Target, peptidyl-prolyl cis-trans isomerase from unclassified Nitrospira: MSASRMSKLQTHDLAVRRVRVGDTVRVDFLAWSEEGTLVDSSLFGEPLVFTIGQHTVMRGVEKLVIGMTVGESRTEQIPPDLAFGPYRPELSCQVSRSWLEAQGVVPIVGLGLDVRKKNDTLVRMIITGLDRYRVTLDANHRLAGKSIMVQLDLLEIVDYPNSDIHCA
Starting nanobody (the binder), numbered sequentially along the chain: QVQLVESGGGLVQAGDSLRLSCAASGRTSSILLMGWFRQAPGKERERVASIIVGDGSTDYADSVKGRFTISRDNAKRTLYLQMNTLKPEDTAVYYCAAAVPYDLSYWGQGTQVTVSS

A model of the two together, with the target as the first chain:
């Protein structure tokens, strides 16, 4: 008779498992701006799978999921430092409207432009403001400096066996 | 605070088309995403299609791409699923769902679609 009973499995069915750093989790989430518009979501698509501590997702999400149990839902306001970062005024500049129009651009708020910097790199900038004389160009993420709301549902704490990865 | 009511289900033959409707009422201005899900007896619920309310972007399960089309009429607050070239495998209860801040999601009661050979 094989000793097929695994007492650890019986015990784990009764224990409350909480998310820790290093765990791999599967979550559904909904993120929205303070203005009430969609920022991002896994709902109605594929759940988000990530390992806490590998920095593959927003830091506010990694922090929010720690301590959750499967089936739990949490909603928090995520500050800029844990979301898309602070607004950086040095990534914004103003240019002459007439100069820009002479380059063949019709300025419209929301228009994206590739701007060549002195080090010969191209930087994607968005027109964020304009008046009779000036156009404001901005390379910040559209949510830089802003808090966002994130709601998470923990679907699963993924149990991986020990890694089979071997450096030979 | 959001109510979703599906309609348009029924019994059809393989190859037929069917159009499902989902009427949304209540605080519908807060809806960020809408979608159709389906569940066959003894199977897990699966996503069929989804649409982002703000920009109209759509996404589909691989099993329905090219056959099903999700759309929304903002004025009527109605979500549609046009189902073409129906197969027996499409037999399921179809649910309308909406994602709303703080409440995560709301679900309709479902409408039965049965596709016979």
């Amino acid at each position: 008779m094989s000793a097929s009973r695994m007492s650890k499995l019986q015990t784990h069915d009764l224990a409350v498992r909480r998310v820790r750093v290093g765990d791999t989790v599967r979550v559904d989430f909904l993120a929205w701006s303070e203005e009430g518009t969609l920022v991002d979501s896994s709902l109605f698509g594929e759940p988000l799978v990530f390992t806490i501590g590998q920095h593959t997702v927003m830091r506010g999400v990694e922090k929010l999921v720690i301590g959750m149990t499967v089936g739990e839902s949490r909603t928090e306001q995520i500050p800029p430092d844990l979301a898309f970062g602070p607004y950086r005024p040095e990534l914004s500049c103003q240019v002459s409207r007439s100069w820009l129009e002479a380059q063949g651009v019709v300025p419209i708020v929301g228009l994206g432009l590739d701007v060549r910097k002195k080090n010969d790199t191209l930087v994607r900038m968005i027109i964020t403001g304009l008046d009779r004389y000036r156009v404001t160009l901005d390379a910040n993420h559209r949510l830089a400096g802003k808090s966002i709301m994130v709601q998470l549902d923990l679907l699963e704490i993924v149990d991986y066996p020990n890694s089979d990865i071997h450096c030979a | 605070q959001v109510q979703l009511v599906e309609s348009g289900g029924g019994l059809v033959q393989a190859g037929d088309s069917l159009r499902l409707s989902c009427a949304a009422s209540g605080r519908t201005s807060s809806i960020l995403l809408m979608g159709w899900f389906r569940q066959a007896p003894g199977k897990e619920r699966e996503r069929v299609a989804s649409i982002i309310v703000g920009d109209g972007s759509t996404d589909y399960a691989d099993s329905v791409k090219g056959r099903f089309t999700i759309s929304r009429d903002n004025a009527k607050r109605t979500l549609y699923l046009q189902m073409n070239t129906l197969k027996p495998e499409d037999t399921a209860v179809y649910y309308c769902a909406a994602a709303v801040p703080y409440d995560l999601s709301y679900w309709g009661q479902g409408t039965q679609v049965t596709v016979s050979s």

The structures and the outcomes described here all come from computation; nothing was measured at the bench.

## Round 1

The mutation L104N replaced a leucine in CDR3 of the binder with asparagine. It was predicted to be damaging. In the starting design, which served as the first reference, L104 packed against L43, Q151 and D153 of the target. N104 kept only a slight contact with D153 and gained another with S73, while L43 was lost. A likely reason is polarity: asparagine offers little nonpolar surface to a leucine such as L43. The reference stayed as it was.

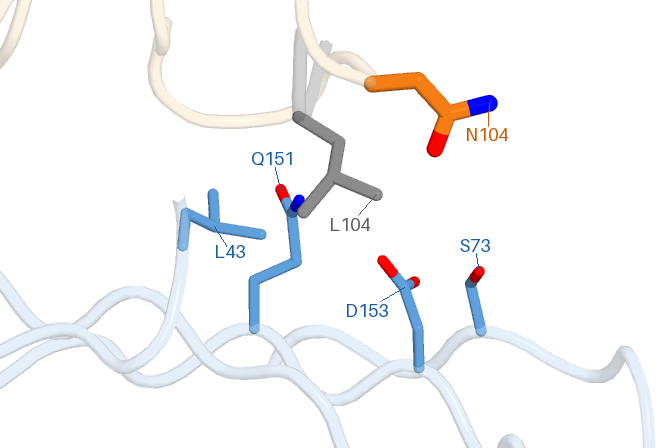
Close-up of L104N, with the old side chain in gray, the new one in orange and target residues L43, S73, Q151 and D153 in blue. In every panel, a dashed line is a polar contact in that particular model; the description keeps to bonds found in a majority of the models.

## Round 2

Two mutations were made together: L33I in CDR1 and D103E in CDR3. The pair was predicted to improve binding, and the double mutant became the new reference. Binder residue L33 had packed on F44 of the target; I33 packed on F44 and also on L38. At position 103 the acid was retained on a longer side chain, and its contact with Q151 was marginal both before and after. The added nonpolar contact with L38 may have helped, but the two mutations were not separated, so neither can be given the credit.

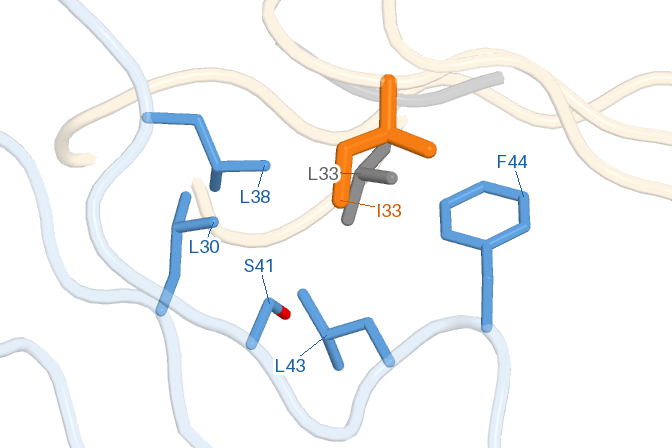
Close-up of L33I, with target residues L30, L38, S41, L43 and F44.

## Round 3

I33A in CDR1 was combined with A98Y in CDR3. This variant came out behind the reference in the prediction. The smaller A33 still packed on target F44 but no longer reached L38. Y98 exchanged a faint contact with F44 for an equally faint one with L43. Nearby, the binder's A97 lost its packing on F44 and A99 lost L30, while F37 gained L43. The loss of nonpolar surface at position 33 probably contributed, though the share due to A98Y is unknown. The reference was kept.

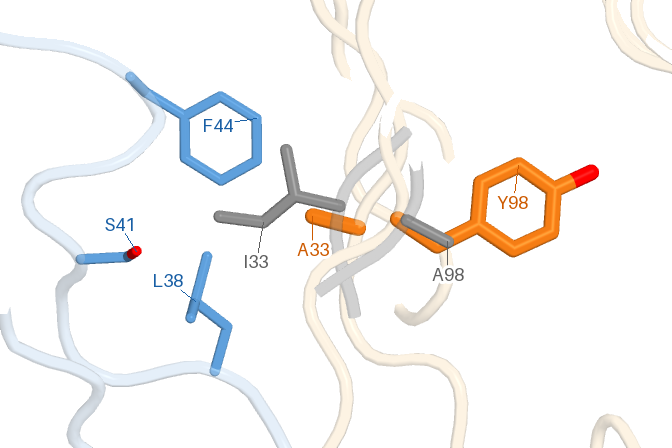
Close-up of I33A and A98Y, with target residues L38, S41 and F44.

## Round 4

This round paired I33L, which restored the original CDR1 leucine, with V100A in CDR3. The model rated the variant less likely to bind than the reference. L33 packed on the same target residues as I33 had, L38 and F44. V100 had only grazed L30 and Q151, and the smaller A100 kept just the L30 contact. Differences this small do not explain the result, and the pair leaves open which mutation mattered. The reference was unchanged.

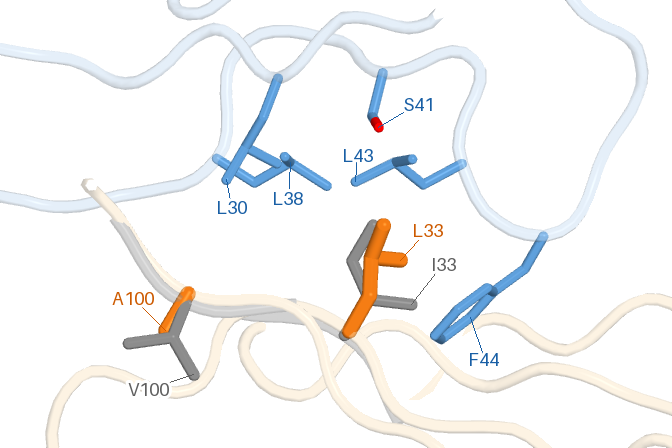
Close-up of I33L and V100A, with target residues L30, L38, S41, L43 and F44.

## Round 5

L32R in CDR1 was tested alongside L104I in CDR3. Together they were predicted to be severely damaging. In the reference, the binder's L32 packed on L30, W32, T37 and L38 of the target, and L104 packed on L43, Q151 and D153 while its backbone hydrogen-bonded to Q151. The model could not place the variant with confidence, so no new contacts can be described. Putting a positive charge among the nonpolar residues around position 32 is a plausible cause, but L104I may have contributed too. The reference carried over.

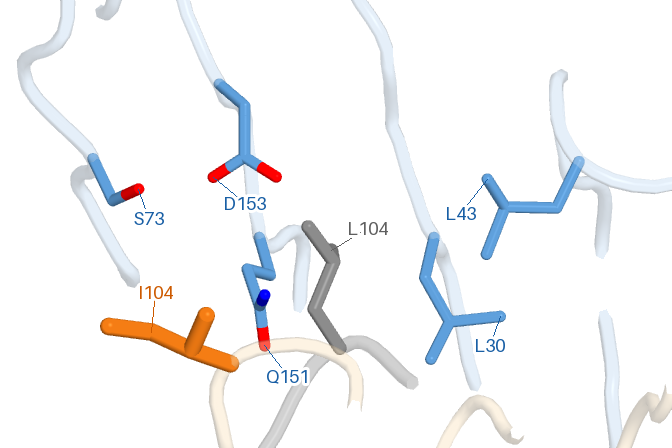
Close-up of L104I, with target residues L30, L43, S73, Q151 and D153.

## Round 6

Y102R and L104S, both in CDR3, were introduced together. The prediction put this variant far behind the reference. Y102 had packed on target residues W32, T75 and M149, with its backbone hydrogen-bonded to Q151; L104 had filled the neighboring space against L43, Q151 and D153. No reliable placement was obtained for the variant. The pair removed an aromatic ring and a nonpolar side chain at once, which probably weakened the packing, but the damage cannot be divided between them. The reference remained.

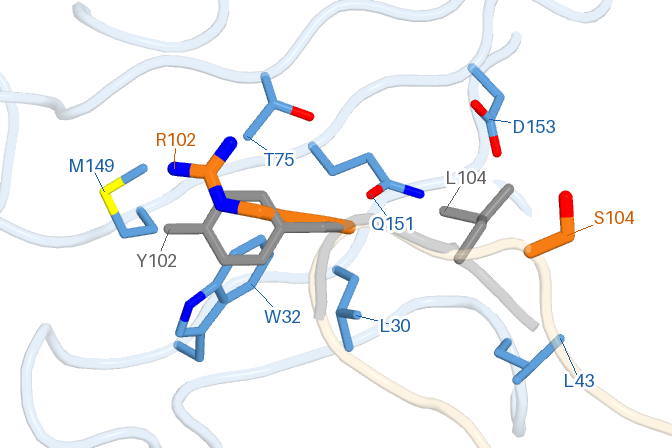
Close-up of Y102R and L104S, with target residues L30, W32, L43, T75, M149, Q151 and D153.

## Round 7

L104W was made alone, exchanging the CDR3 leucine for a much larger aromatic residue. It was predicted to impair binding by a wide margin. The leucine's contacts with L43, Q151 and D153 of the target had no trustworthy counterpart, because the variant's pose was uncertain. Tryptophan is nonpolar enough for L43, so its bulk is the likelier problem. The reference was retained.

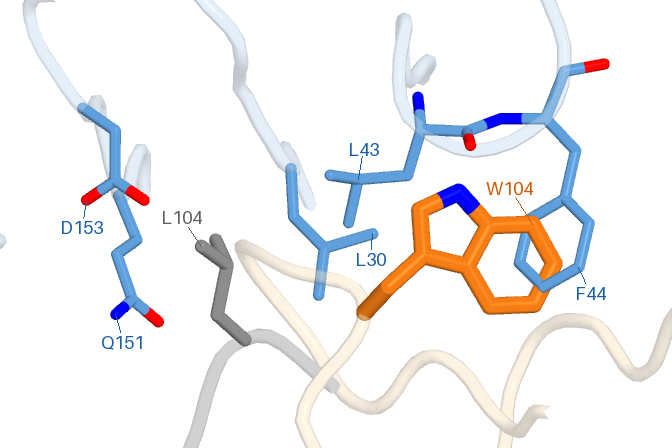
Close-up of L104W, the variant laid onto the earlier design's pose, with target residues L30, L43, F44, Q151 and D153.

## Round 8

A99L, again a single mutation, enlarged a small CDR3 side chain. By the model, the variant was far less likely to bind. A99 had packed on L30 of the target, and leucine would in principle suit that nonpolar neighbor. The variant's placement was too uncertain to show what replaced the contact. Since polarity hardly changed, the extra size is the probable cause. The reference did not change.

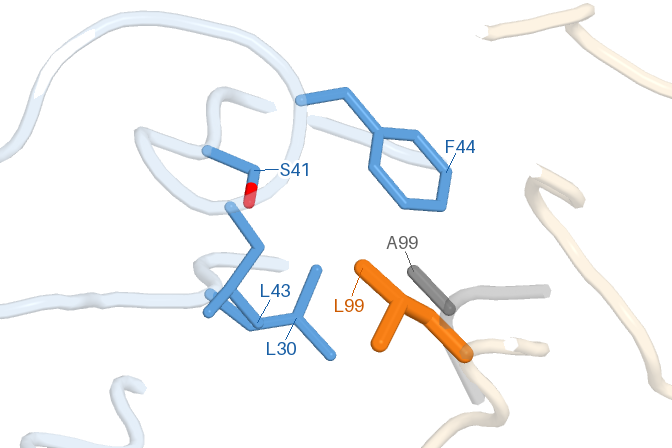
Close-up of A99L, with target residues L30, S41, L43 and F44.

## Round 9

I33F and G35D were both made in CDR1. The combination was predicted to be highly damaging. I33 had packed on target residues L38 and F44, and G35 had made only a glancing contact with F44. The variant gave no dependable pose. A negative charge at position 35, close to the aromatic F44, may have been unfavorable, as may the larger ring at 33; the round cannot tell them apart. The earlier reference stood.

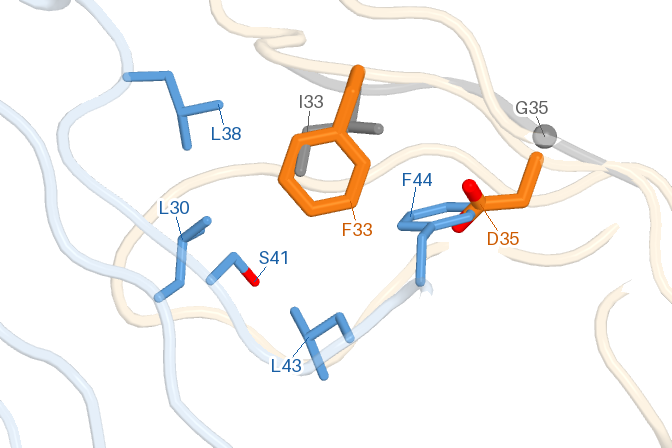
Close-up of I33F and G35D, the variant laid onto the earlier design's pose, with target residues L30, L38, S41, L43 and F44.

## Round 10

I33F appeared again, this time with L104Y in CDR3. The variant came out far behind in the prediction. Both replaced residues had been packing against the target, I33 on L38 and F44, L104 on L43, Q151 and D153. The new arrangement was not modelled confidently. Two larger aromatic side chains had to be fitted at once, so crowding is a reasonable inference, with no way to say which one mattered more. The reference was kept.

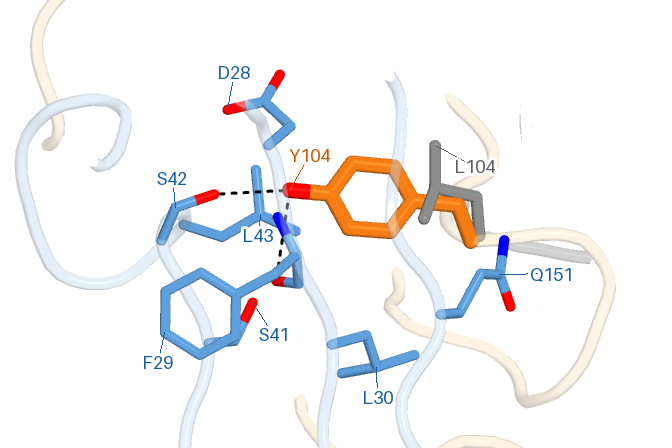
Close-up of L104Y, with target residues including L30, S41, L43 and Q151.

## Round 11

P101L was made alone in CDR3. It was predicted to be strongly damaging. P101 had packed on W32 of the target, and leucine, also nonpolar, might have been expected to do the same. The model did not settle on a clear pose, so the contacts do not explain the loss. One possibility is that the loop relied on the rigidity of proline. The reference was unaltered.

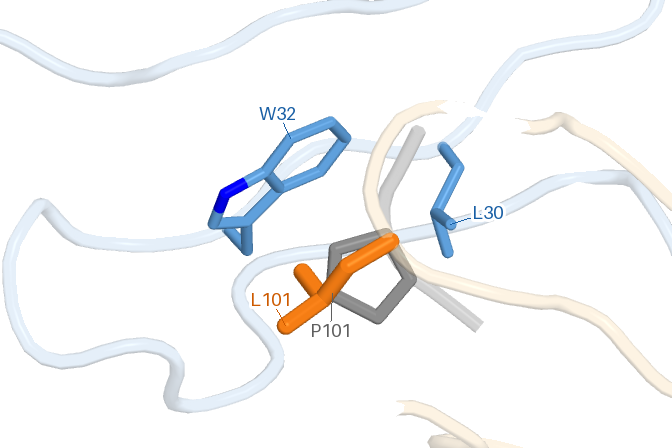
Close-up of P101L, with target residues L30 and W32.

## Round 12

S105L replaced a small polar residue near the end of CDR3 with leucine. This single mutation was predicted to be advantageous, and it was carried forward into a new reference. S105 had made no lasting contact with the target, whereas L105 packed on L43 and F44. The likely reason is simple: a nonpolar side chain now covered nonpolar target surface that serine had left unused.

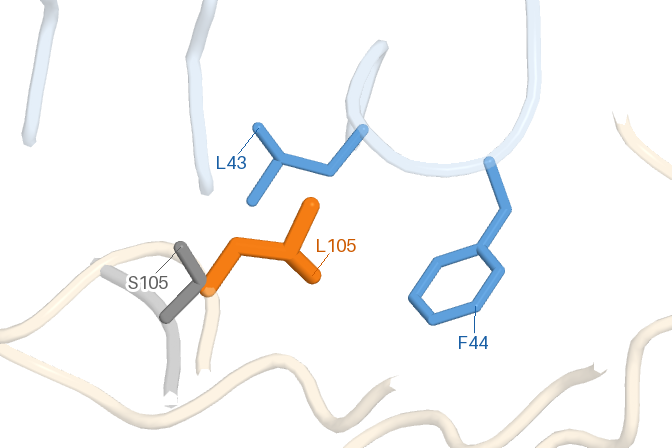
Close-up of S105L, with target residues L43 and F44.

## Round 13

I33Y in CDR1 was joined by S50R in CDR2. The pair was predicted to impair binding severely. In the reference, I33 packed on target residues L38 and F44, and S50 packed on F44 as well. The variant could not be positioned with any certainty. Both replacements were much larger, and arginine also brought a charge close to F44, so crowding or charge may have been at fault. The reference from the previous round was retained.

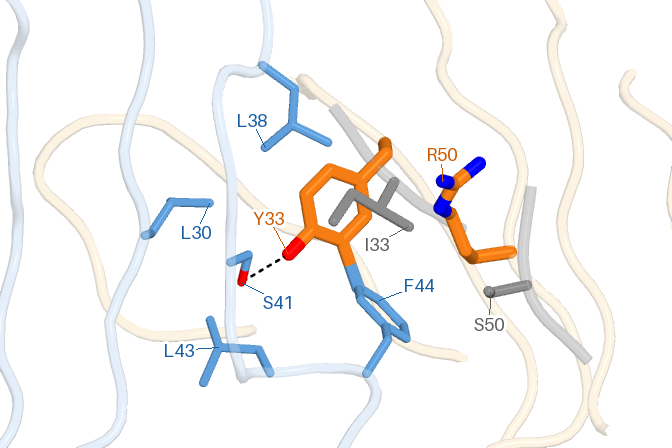
Close-up of I33Y and S50R, with target residues L30, L38, S41, L43 and F44.

## Round 14

G35H in CDR1 and A97V in CDR3 were tested together. The model made this variant much less likely to bind than the reference. G35 had only brushed target F44, while A97 had packed on it. The predicted placement was unreliable. Each mutation added bulk near the same phenylalanine, which may have crowded it, but their effects were not separated. The reference was not replaced.

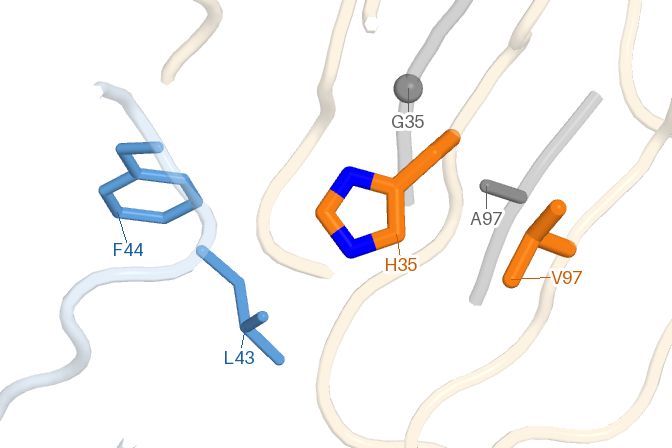
Close-up of G35H and A97V, with target residues L43 and F44.

## Round 15

A99I was a single mutation in CDR3. It was predicted to be severely damaging, even though the new residue gained contacts. A99 had packed on L30 of the target; I99 packed on L30, L43 and F44. At the same time, the binder's L104 lost its packing on L43 and D153. The larger side chain probably took space that L104 had used. The reference held.

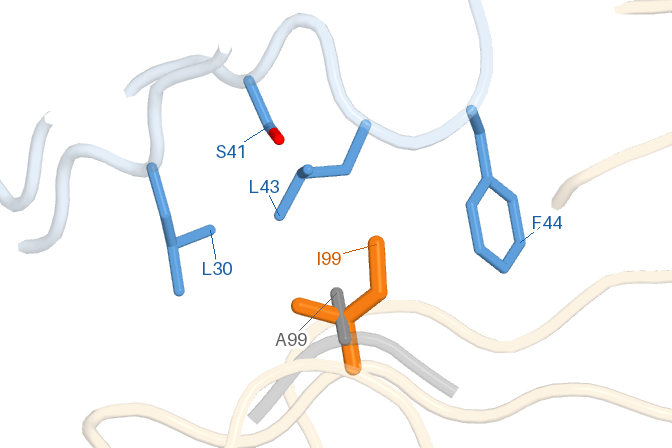
Close-up of A99I, with target residues L30, S41, L43 and F44.

## Round 16

I33K in CDR1 was combined with L105Q in CDR3. The variant fell far behind the reference in the prediction. K33 gained a side-chain hydrogen bond to the backbone of target L43 and still packed on F44, but lost L38. Q105 retained only weak contacts with L43 and F44, where L105 had packed firmly. A99 moved its packing from L30 to F44. Two nonpolar side chains had become polar or charged, a poor match for this surface, and the new hydrogen bond evidently did not compensate. The reference stayed in place.

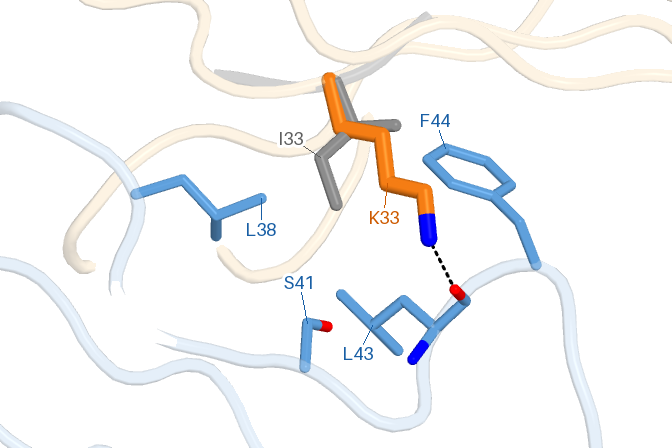
Close-up of I33K, with target residues L38, S41, L43 and F44.

## Round 17

A97G and L105F, both in CDR3, were made together. The pair was predicted to be damaging, though less severely than the previous one. F105 packed on L43 and F44 of the target, just as L105 had. G97 kept only a slight contact with F44, where A97 had packed. The missing methyl group may account for part of the loss, but an effect of F105 cannot be excluded. The reference was unchanged.

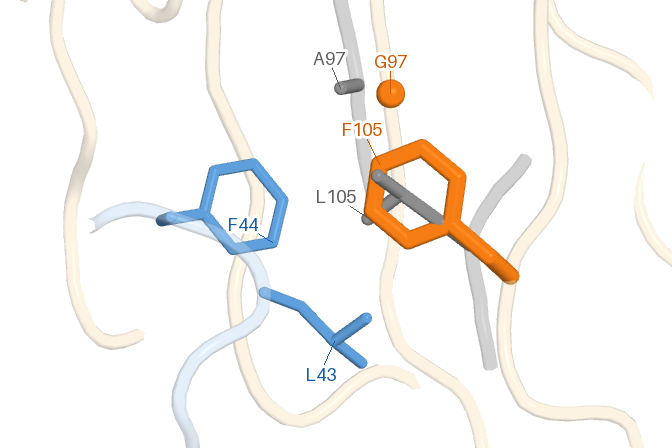
Close-up of L105F and A97G, with target residues L43 and F44.

## Final design

The overall best design carried L33I, D103E and S105L, and was predicted to be far better than the starting nanobody, with moderate confidence in its interface: QVQLVESGGGLVQAGDSLRLSCAASGRTSSILIMGWFRQAPGKERERVASIIVGDGSTDYADSVKGRFTISRDNAKRTLYLQMNTLKPEDTAVYYCAAAVPYELLYWGQGTQVTVSS

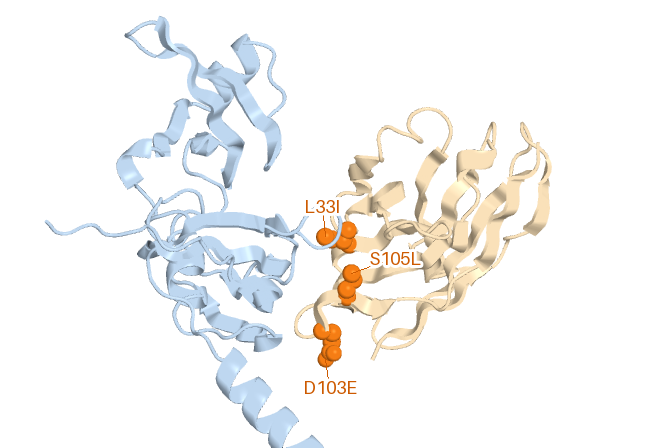
The whole final complex, with the target in pale blue, the binder in pale orange and the side chains that differ from the start as orange spheres.

## What this target wants from a binder

The predictions favored a mostly nonpolar binder surface, closely fitted around L30, W32, L38, L43 and F44 of the target. Whether any of these designs really binds is unknown.

CDR3 carried much of the interface. Position 104 favored leucine: asparagine and tryptophan each failed alone, and isoleucine, serine and tyrosine failed in pairs. Position 99 favored alanine, since leucine and isoleucine were both strongly damaging alone. Proline was favored at 101, where only leucine was tried. At 105, leucine beat serine in a clean comparison; glutamine and phenylalanine fell behind, but only with partners.

In CDR1, isoleucine was the best residue seen at 33, next to L38 and F44. That preference is less certain, because every mutation there came with another. L32 and Y102 made broad contacts and are sensible to keep, although each was tested only once, in a pair.

The predictions advised against adding charge near the nonpolar patch: every variant that did so, at 32, 33, 35, 50 or 102, fell far behind, always with a second mutation present. They also advised against enlarging A99. More contacts did not guarantee a better prediction, as A99I showed; a new side chain also has to leave its neighbors' packing intact.